The target is a D-alanyl-D-alanine carboxypeptidase-like protein, possibly a single domain of it, and the binder is a 64-residue miniprotein. Every structure and binding outcome described here comes from prediction rather than experiment.

Target: MTDWPSQAGVRSYFGEPGSAQATAGIVELAYPMKIAWDKKQIIKRFRCHAKVQAPIQRIFQKTLAHYGADGVAKLGLDIFGGCYNFRPMRGAKTWSMHAYGIAVDLDPENNQLKWGRDRARFAKPEYEAFWKIVEGEGALSLGRAKNYDWMHFQFARV

Starting design: DDDDDDDDEDDALMEALYQHNLKHFKDIIFDVSEESKEKYIKYQKRQDEEEKEFFKELRELEKQ

Here is the predicted structure of the unmutated complex.
């Protein structure tokens, strides 16, 4: 059981956006990932907030264990869309959860921001196990919570 | 000179942040090419514009 803060409490819990802690964690990926903006590039690690490194690592370890190497690739669970990104939420006058290094995007091309359950890839039944793995670490699926931005999970409640 | 003025100010801030993130890209992701860094900036700008429009739409609906 891990009680991550609400979005209003992230600054108190995780520190300032863009701080040194927001990139102090290194996730060692259980399986290689393509990067969404240049899919010929393969990464095996990425930076995150120090406090969420371990749960992110476990999410992808459990994802590999459930789906297998061929499964994660077939399902687009190996397409990295970003984690740390020092930026505000455009149109909301607040900092993005990515600015704290506590949010992860996967397969943005097939899970675009405005898409709901009727279109988003990660809303399909075969992804139920993935979301249960994510939620088992206390993280929040924005798609399951709000029915938009199905690419995104974060370590803050909405 | 209305919403565009606000958007221009936000765009200047966002451009500075894109340049900051590009400069520090090695602190985000490891072992990617310089070409990939340029693609990242295009990708991020597209995502941010979509985000801006989406939340603008949501705010307009909440006013109704």
């Amino acid at each position: 059981m891990t009680d991550w803060p609400s979005q209003a409490g992230v600054r108190s819990y995780f520190g300032e956006p863009g701080s040194a802690q927001a990139t102090a964690g290194i996730v060692e990926l259980a399986y290689p990932m393509k990067i969404a903006w240049d899919k010929k590039q393969i990464i095996k690690r990425f930076r995150c907030h120090a406090k969420v490194q371990a749960p992110i690592q476990r999410i992808f370890q459990k994802t590999l264990a459930h789906y297998g190497a061929d499964g994660v690739a077939k399902l687009g669970l190996d397409i990295f869309g970003g984690c740390y990104n020092f930026r505000p939420m455009r149109g909301a006058k607040t900092w993005s959860m990515h600015a704290y290094g506590i949010a992860v995007d996967l397969d943005p091309e097939n899970n675009q921001l405005k898409w709901g359950r009727d279109r988003a890839r990660f809303a399909k039944p075969e992804y139920e196990a993935f979301w249960k793995i994510v939620e088992g670490e206390g993280a929040l699926s924005l798609g399951r919570a709000k029915n938009y931005d199905w690419m995104h999970f974060q370590f803050a409640r909405v | 000179d209305d919403d565009d003025d606000d958007d221009d100010e936000d765009d200047a801030l966002m451009e500075a942040l894109y340049q900051h993130n590009l400069k520090h890209f090695k602190d985000i992701i490891f072992d990617v090419s310089e070409e990939s860094k340029e693609k990242y900036i295009k990708y991020q700008k597209r995502q941010d514009e979509e985000e801006k429009e989406f939340f603008k739409e949501l705010r307009e609906l909440e006013k109704q």

The binder has two helices joined by a long loop, and it rests mostly on target loops. In its first helix, M14, L17 and N21 lie along the target's N85 to R90 segment. Its loop pairs backbones with the target strand at R47 and sets I29 against target W37, I43 and F80. Its second helix runs from target W37 and D38, past R87 and G91, to L113, K114 and Y148.

Each mutant is compared with the working design, the best so far, which is initially the starting design. Substituted positions always belong to the binder.

## Mutant 1

Changing E to N at position 35, Q to W at position 44 and R to L at position 59 leaves predicted binding about the same. All lie in the second helix. W44 trades a hydrogen bond to target N85 for packing against N85 and R87, L59 loses the hydrogen bond to the target's G91 backbone, and N35 gives up only a marginal contact. Gains and losses may cancel, and none is kept.

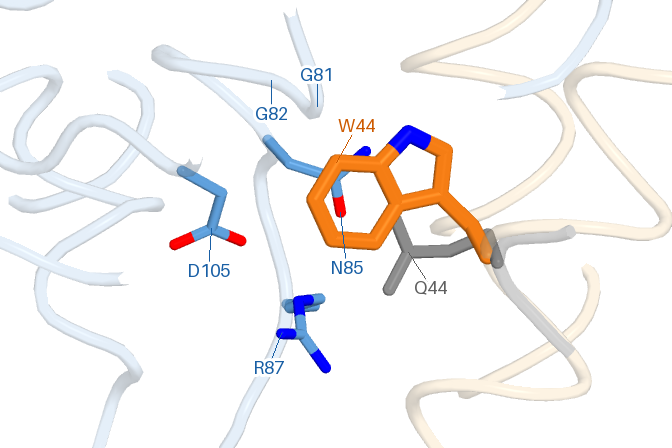
Q to W at position 44 near target G81, N85 and R87, with the old side chain gray, the new one orange and target residues blue. In every panel, a dashed line is a polar contact in that particular model; some don't hold up in repeat predictions, and the text doesn't count them.

## Mutant 2

The pair D to E at position 10 and A to R at position 16, both in the first helix, is predicted to be harmless. The longer E10 forms a salt bridge with target R90, which D10 only grazed, while position 16 stays out of contact. An exposed ion pair may be worth little, and the working design is unchanged.

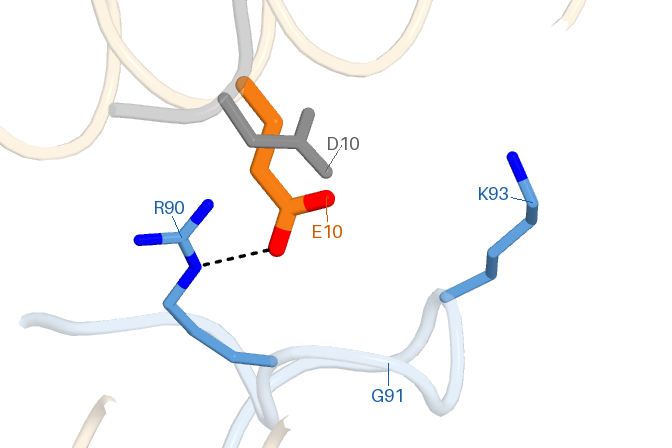
D to E at position 10 beside target R90, G91 and K93.

## Mutant 3

With D to G at position 27 and K to I at position 52, the design is predicted to bind about as well. The loop's hydrogen bond from position 27 to target R47 uses the binder's backbone, so glycine preserves it. I52 still packs against target R90 and removes a close pairing of positive charges, without evident benefit. Neither is retained.

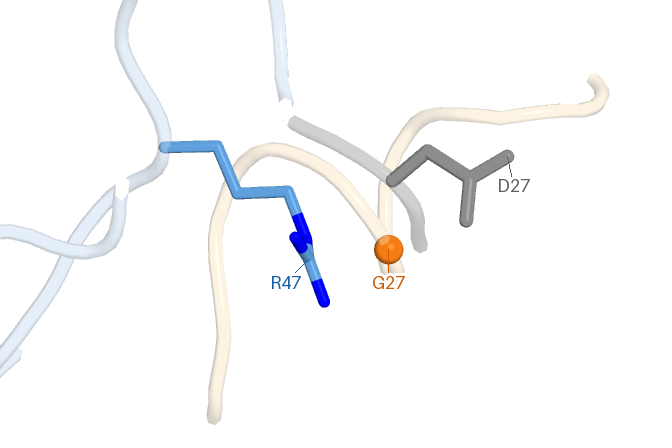
D to G at position 27 next to target R47.

## Mutant 4

For S to T at position 33, at the end of the loop, predicted binding is stronger. The local contacts do not explain this, since T33 lacks the backbone hydrogen bond that S33 made to target Q41. Elsewhere, binder H20 and H24 engage target Y84 while the first helix loosens around P88 and R90. The branched threonine may alter how the loop sits. This mutant becomes the working design.

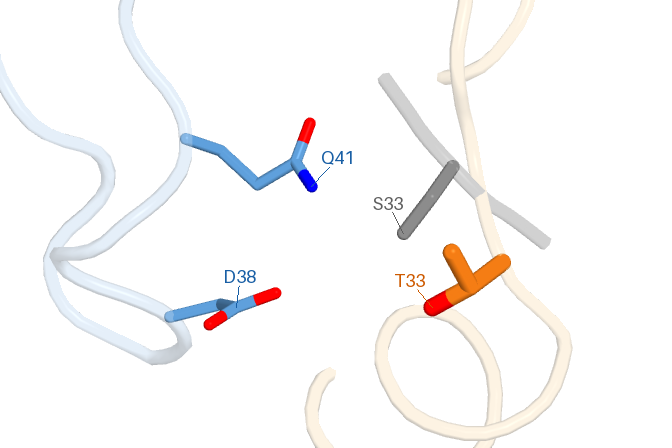
S to T at position 33 near target D38 and Q41.

## Mutant 5

Combining D to M at position 10 with Y to F at position 43 is predicted to be helpful. M10 packs against target P88 and R90, where the aspartate had no stable contact, and binder D11 and M14 regain R90. In the second helix, F43 keeps the tyrosine's packing on target W37 and P108, so the hydroxyl appears dispensable. Added nonpolar contact could explain the gain, but the two substitutions are not separated. Both are carried forward.

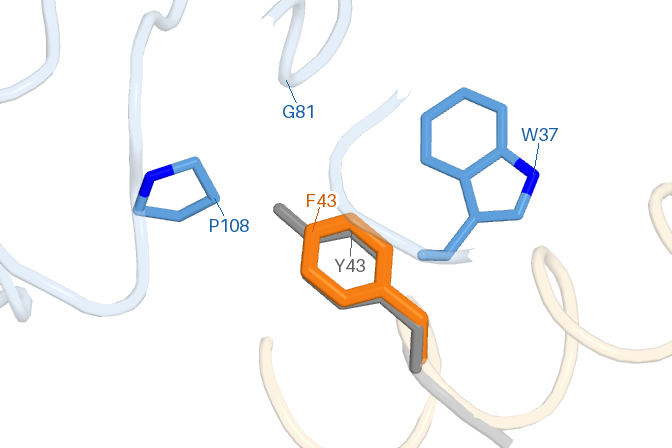
Y to F at position 43 among target W37, G81 and P108.

## Mutant 6

Predicted binding changes little with H to F at position 24, S to T at position 36 and K to A at position 42. T36, early in the second helix, keeps a hydrogen-bonded hold on the target's W37 to Q41 stretch and adds packing against I35 and W37. Positions 24 and 42 make no lasting contact before or after. The working design stands.

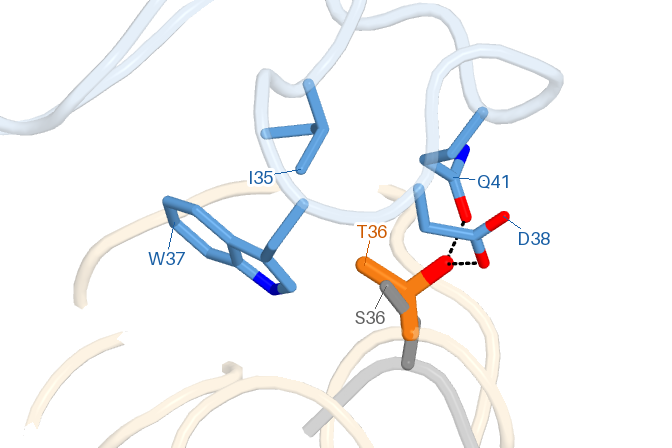
S to T at position 36 against target I35, W37, D38 and Q41.

## Mutant 7

A mutant carrying D to E at position 5, H to R at position 20 and I to L at position 29 is expected to be a comparable binder. L29 sits in much the same hydrophobic patch as isoleucine, touching target W37, I43, F46 and F80 but no longer I35. R20 leans on target F86, and position 5 remains clear of the target. The set is not adopted.

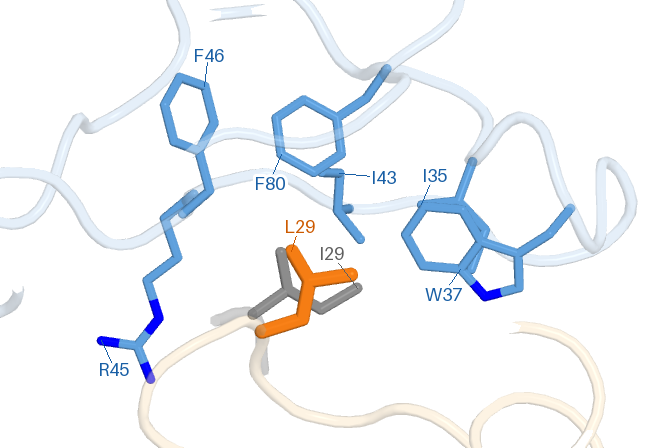
I to L at position 29 with target I35, W37, I43, F46 and F80.

## Mutant 8

On its own, R to L at position 59 is predicted to be harmful. Near the end of the second helix, arginine hydrogen bonds to the backbone of target G91, which a leucine side chain cannot do. Binder D48 also loses its packing on target R90. The bond plausibly secures this end of the helix, although mutant 1 tolerates its loss, perhaps through its other substitutions or its earlier background. R59 stays.

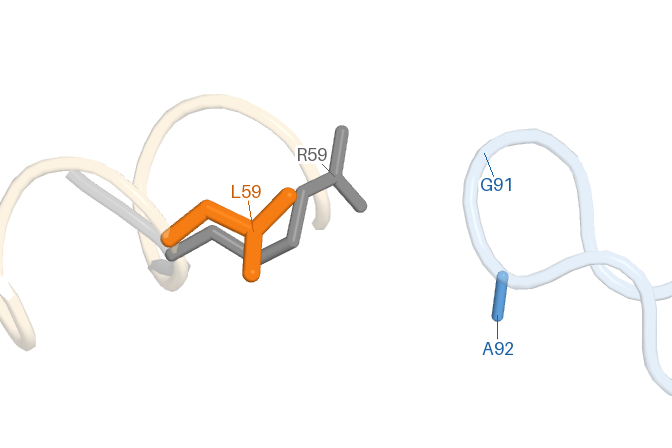
R to L at position 59 near target G91 and A92.

## Mutant 9

Substituting F to Q at position 30 has no clear effect on predicted binding. The loop phenylalanine lies across target I26, R45 and R47, whereas glutamine only brushes R47. This packing therefore seems to contribute less than its extent suggests. The working design keeps F30.

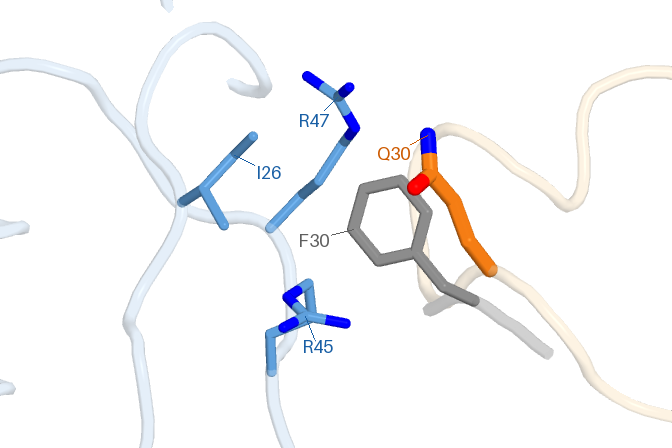
F to Q at position 30 beside target I26, R45 and R47.

## Mutant 10

Together, L to H at position 13, Y to M at position 40 and R to H at position 59 make predicted binding much weaker. M40 still packs on target W37 but loses the tyrosine's hydrogen bond to N85. H59 no longer reaches target G91, and H13 drops a faint contact with P88. Losing hydrogen bonds at separate points along the second helix may compound the cost. All are discarded.

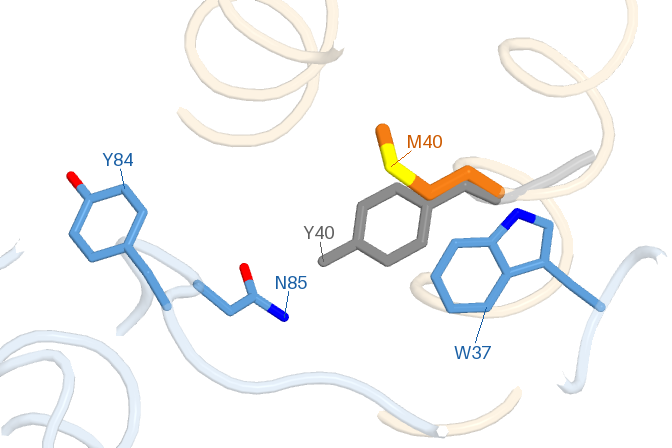
Y to M at position 40 near target W37, Y84 and N85.

## Mutant 11

With Y to F at position 40, F to L at position 54 and R to Q at position 59, the design is predicted to bind worse. F40 lacks the hydroxyl that bonded to target N85, and Q59 makes only glancing contact with target G91. L54 retains the phenylalanine's partners, target L113, K114 and Y148. The same polar links as in mutant 10 are the likely cause, though the smaller L54 may contribute. Nothing is carried forward.

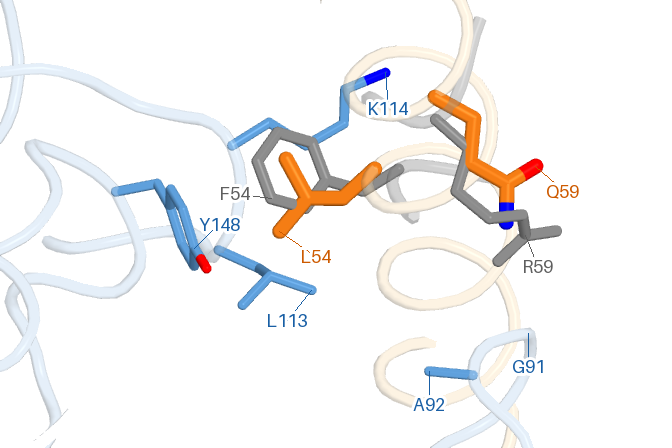
F to L at position 54 and R to Q at position 59, with target G91, L113, K114 and Y148.

## Mutant 12

Introducing I to Q at position 28, S to T at position 36 and L to A at position 61 gives what is expected to be a stronger binder. Q28 keeps the backbone pairing with target R47 and adds packing on Y84. T36 again reaches target I35, while position 61 touches nothing. In the loop, binder D31 gains a salt bridge to target R45 and a backbone hydrogen bond to Q41.

A better-seated loop may be responsible. No single substitution can be credited, and T36 brings no net gain in mutant 6. All three enter the working design.

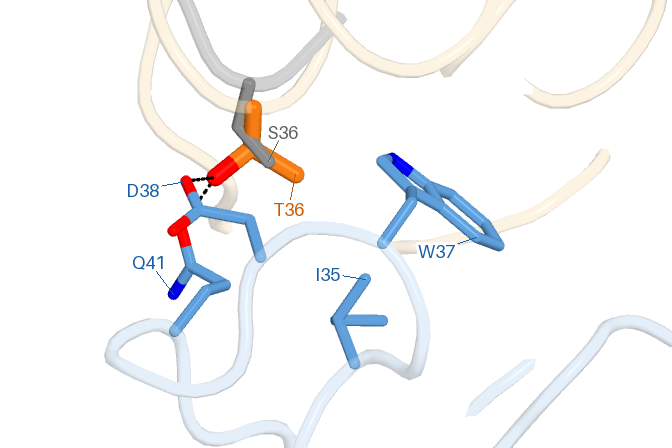
S to T at position 36 alongside target I35, W37, D38 and Q41.

## Mutant 13

The substitutions L to N at position 17, H to R at position 20 and F to M at position 25 are predicted to be harmful as a group. N17 loses the leucine's packing on target F86 and P88, and binder N21 loses its hydrogen bonds to N85 and F86. R20 now skims target G18, and M25 settles on Y84 and N85. The first helix appears to shift, and the mutant is set aside.

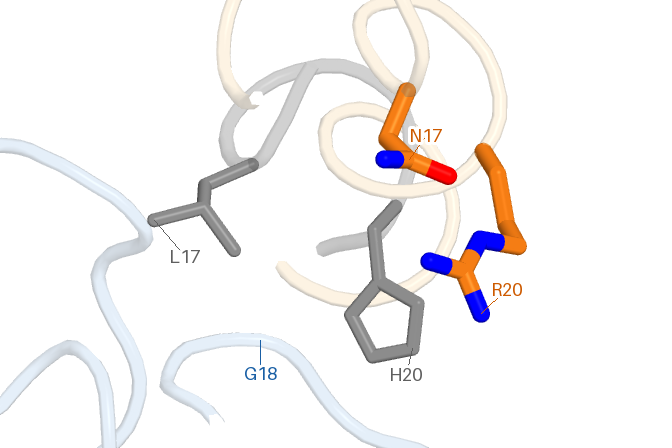
L to N at position 17 and H to R at position 20 near target G18, with the old binder laid onto the new pose.

## Mutant 14

Taken alone, H to F at position 24 is predicted to be harmless. Neither ring makes a persistent contact with the target from this loop position, so the added hydrophobicity has no apparent partner. H24 remains.

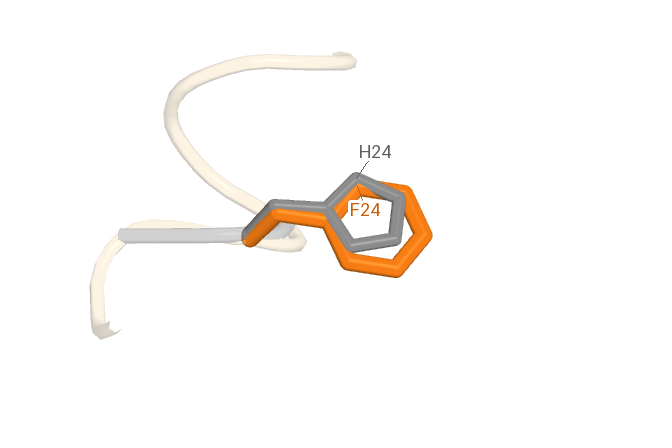
H to F at position 24, with no target residue close enough to be drawn.

## Mutant 15

Predicted binding is weaker for L to N at position 17 paired with H to R at position 20. Both new residues touch target F86, but N17 loses P88, and binder M14 comes away from target R90. Since R20 is tolerated in mutant 7, the likelier culprit is a polar amide against a nonpolar surface. The pair is dropped.

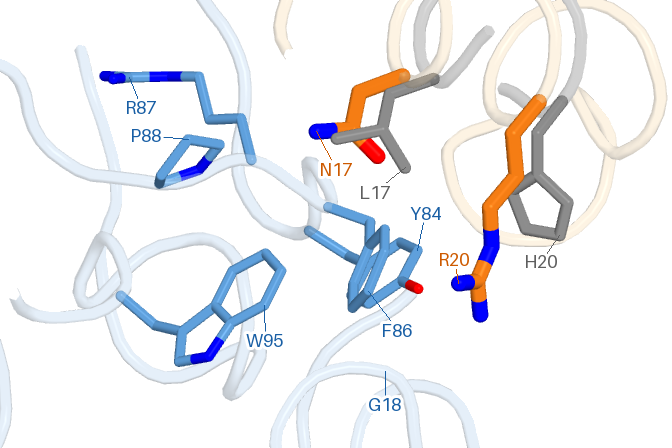
L to N at position 17 and H to R at position 20, with target Y84, F86, R87 and P88.

## Mutant 16

In the second helix, Q to M at position 47, F to M at position 55 and K to R at position 56 leave the design predicted to bind much as before. M47 packs against target P108 and M151, which glutamine scarcely met. M55 keeps target G91 but loses M89, and position 56 stays out of contact. None is adopted.

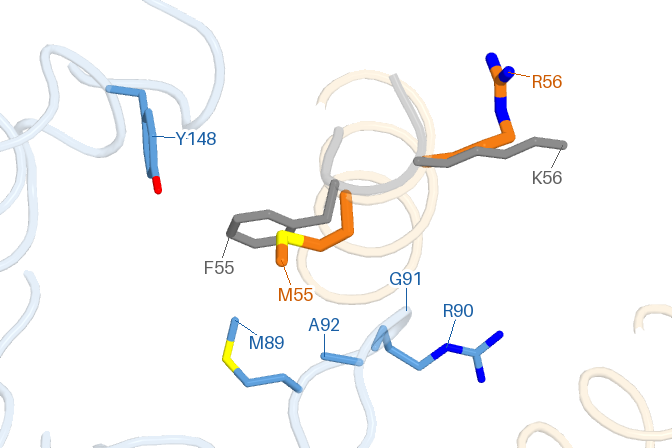
F to M at position 55 and K to R at position 56 near target M89, R90 and G91.

## Mutant 17

A design with L to N at position 17, F to M at position 25 and I to L at position 29 is expected to be a far weaker binder. N17 contacts target F86 and R87 rather than F86 and P88. M25 packs on target W37, and L29 keeps the isoleucine's partners, but the salt bridge from binder D31 to target R45 disappears. Both the first helix and the loop seem disturbed, and the working design is retained.

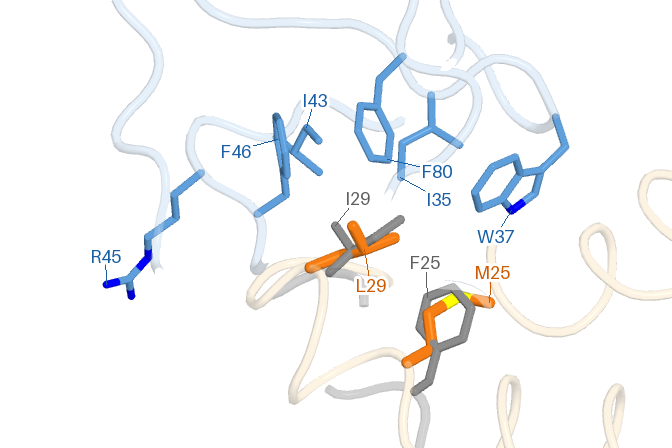
I to L at position 29 and F to M at position 25, with target W37, I43 and F80.

## Mutant 18

By itself, Q to M at position 47 makes no appreciable difference to predicted binding. Methionine again packs on target P108 and M151. The neutral result of mutant 16 is therefore unlikely to conceal a gain here, and Q47 is kept.

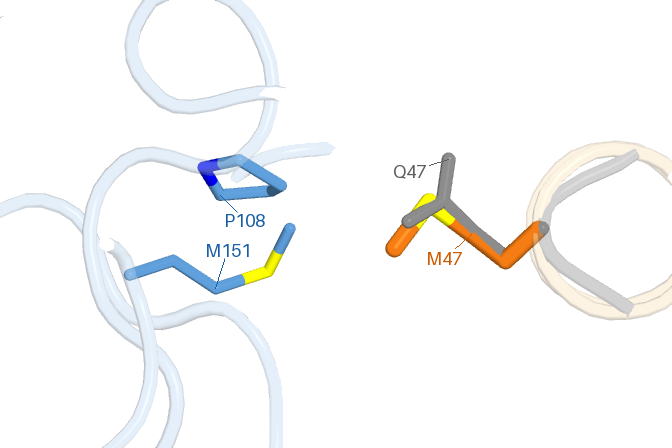
Q to M at position 47 beside target P108 and M151.

## Mutant 19

With L to N at position 17 and F to M at position 25, the design is predicted to bind much worse. N17 again exchanges target P88 for R87, and M25 has no stable contact. Binder D27 leaves target T23 and Y84, and binder D31 loses target R45. The large drop in mutant 17 thus does not require L29. N17 is common to four unfavorable mutants but is never tested alone, and M25 may add to the cost. Neither is kept.

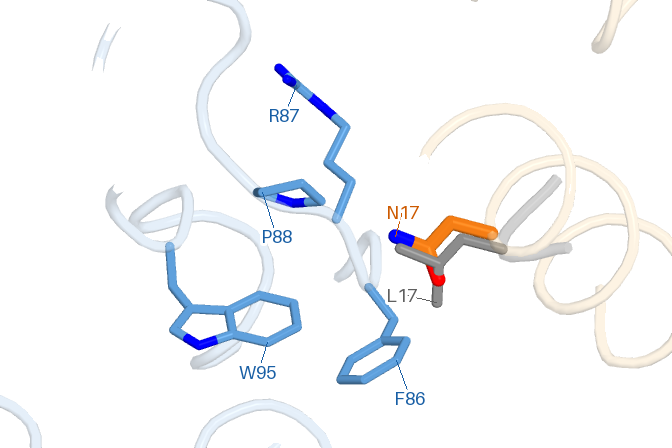
L to N at position 17 among target F86, R87, P88 and W95.

## The final design

The best design overall is mutant 12, which differs from the start by M10, Q28, T33, T36, F43 and A61. It is predicted to bind far better than the starting design, and its interface is modelled with confidence.

Final design: DDDDDDDDEMDALMEALYQHNLKHFKDQIFDVTEETKEKYIKFQKRQDEEEKEFFKELREAEKQ

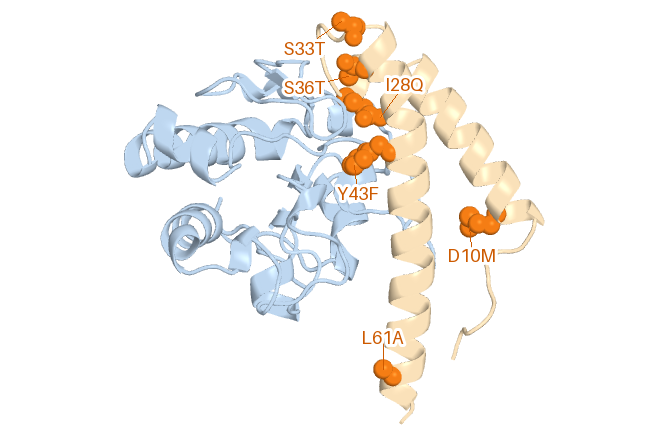
The final complex, with the target pale blue, the binder pale orange and the side chains that differ from the start as orange spheres.

## What the predictions favor

Along the target's F86 to R90 segment, the predictions favor nonpolar side chains on the first helix: leucine at position 17, with methionines at 10 and 14. Binder N21 supplies hydrogen bonds to target N85 and F86.

In the loop, they favor backbone pairing with target R47 and a branched hydrophobic residue at position 29 against target W37, I43 and F80. Threonine at position 33 is the only substitution shown to improve predicted binding alone. Q28 and T36 are supported only as part of a group.

On the second helix, F43 packs against target W37 and P108, while D48, E51 and E57 pair with target R87 and K114, although these acids are never varied. Arginine is preferred at position 59 to reach the target's G91 backbone, and tyrosine probably at position 40 to reach N85.

The substitutions to avoid are asparagine at position 17, especially with methionine at 25, and shorter residues at 59, particularly when the hydroxyl at 40 is also lost. More contact is not automatically favored: extra packing at position 47 and a new salt bridge at position 10 bring no clear predicted gain.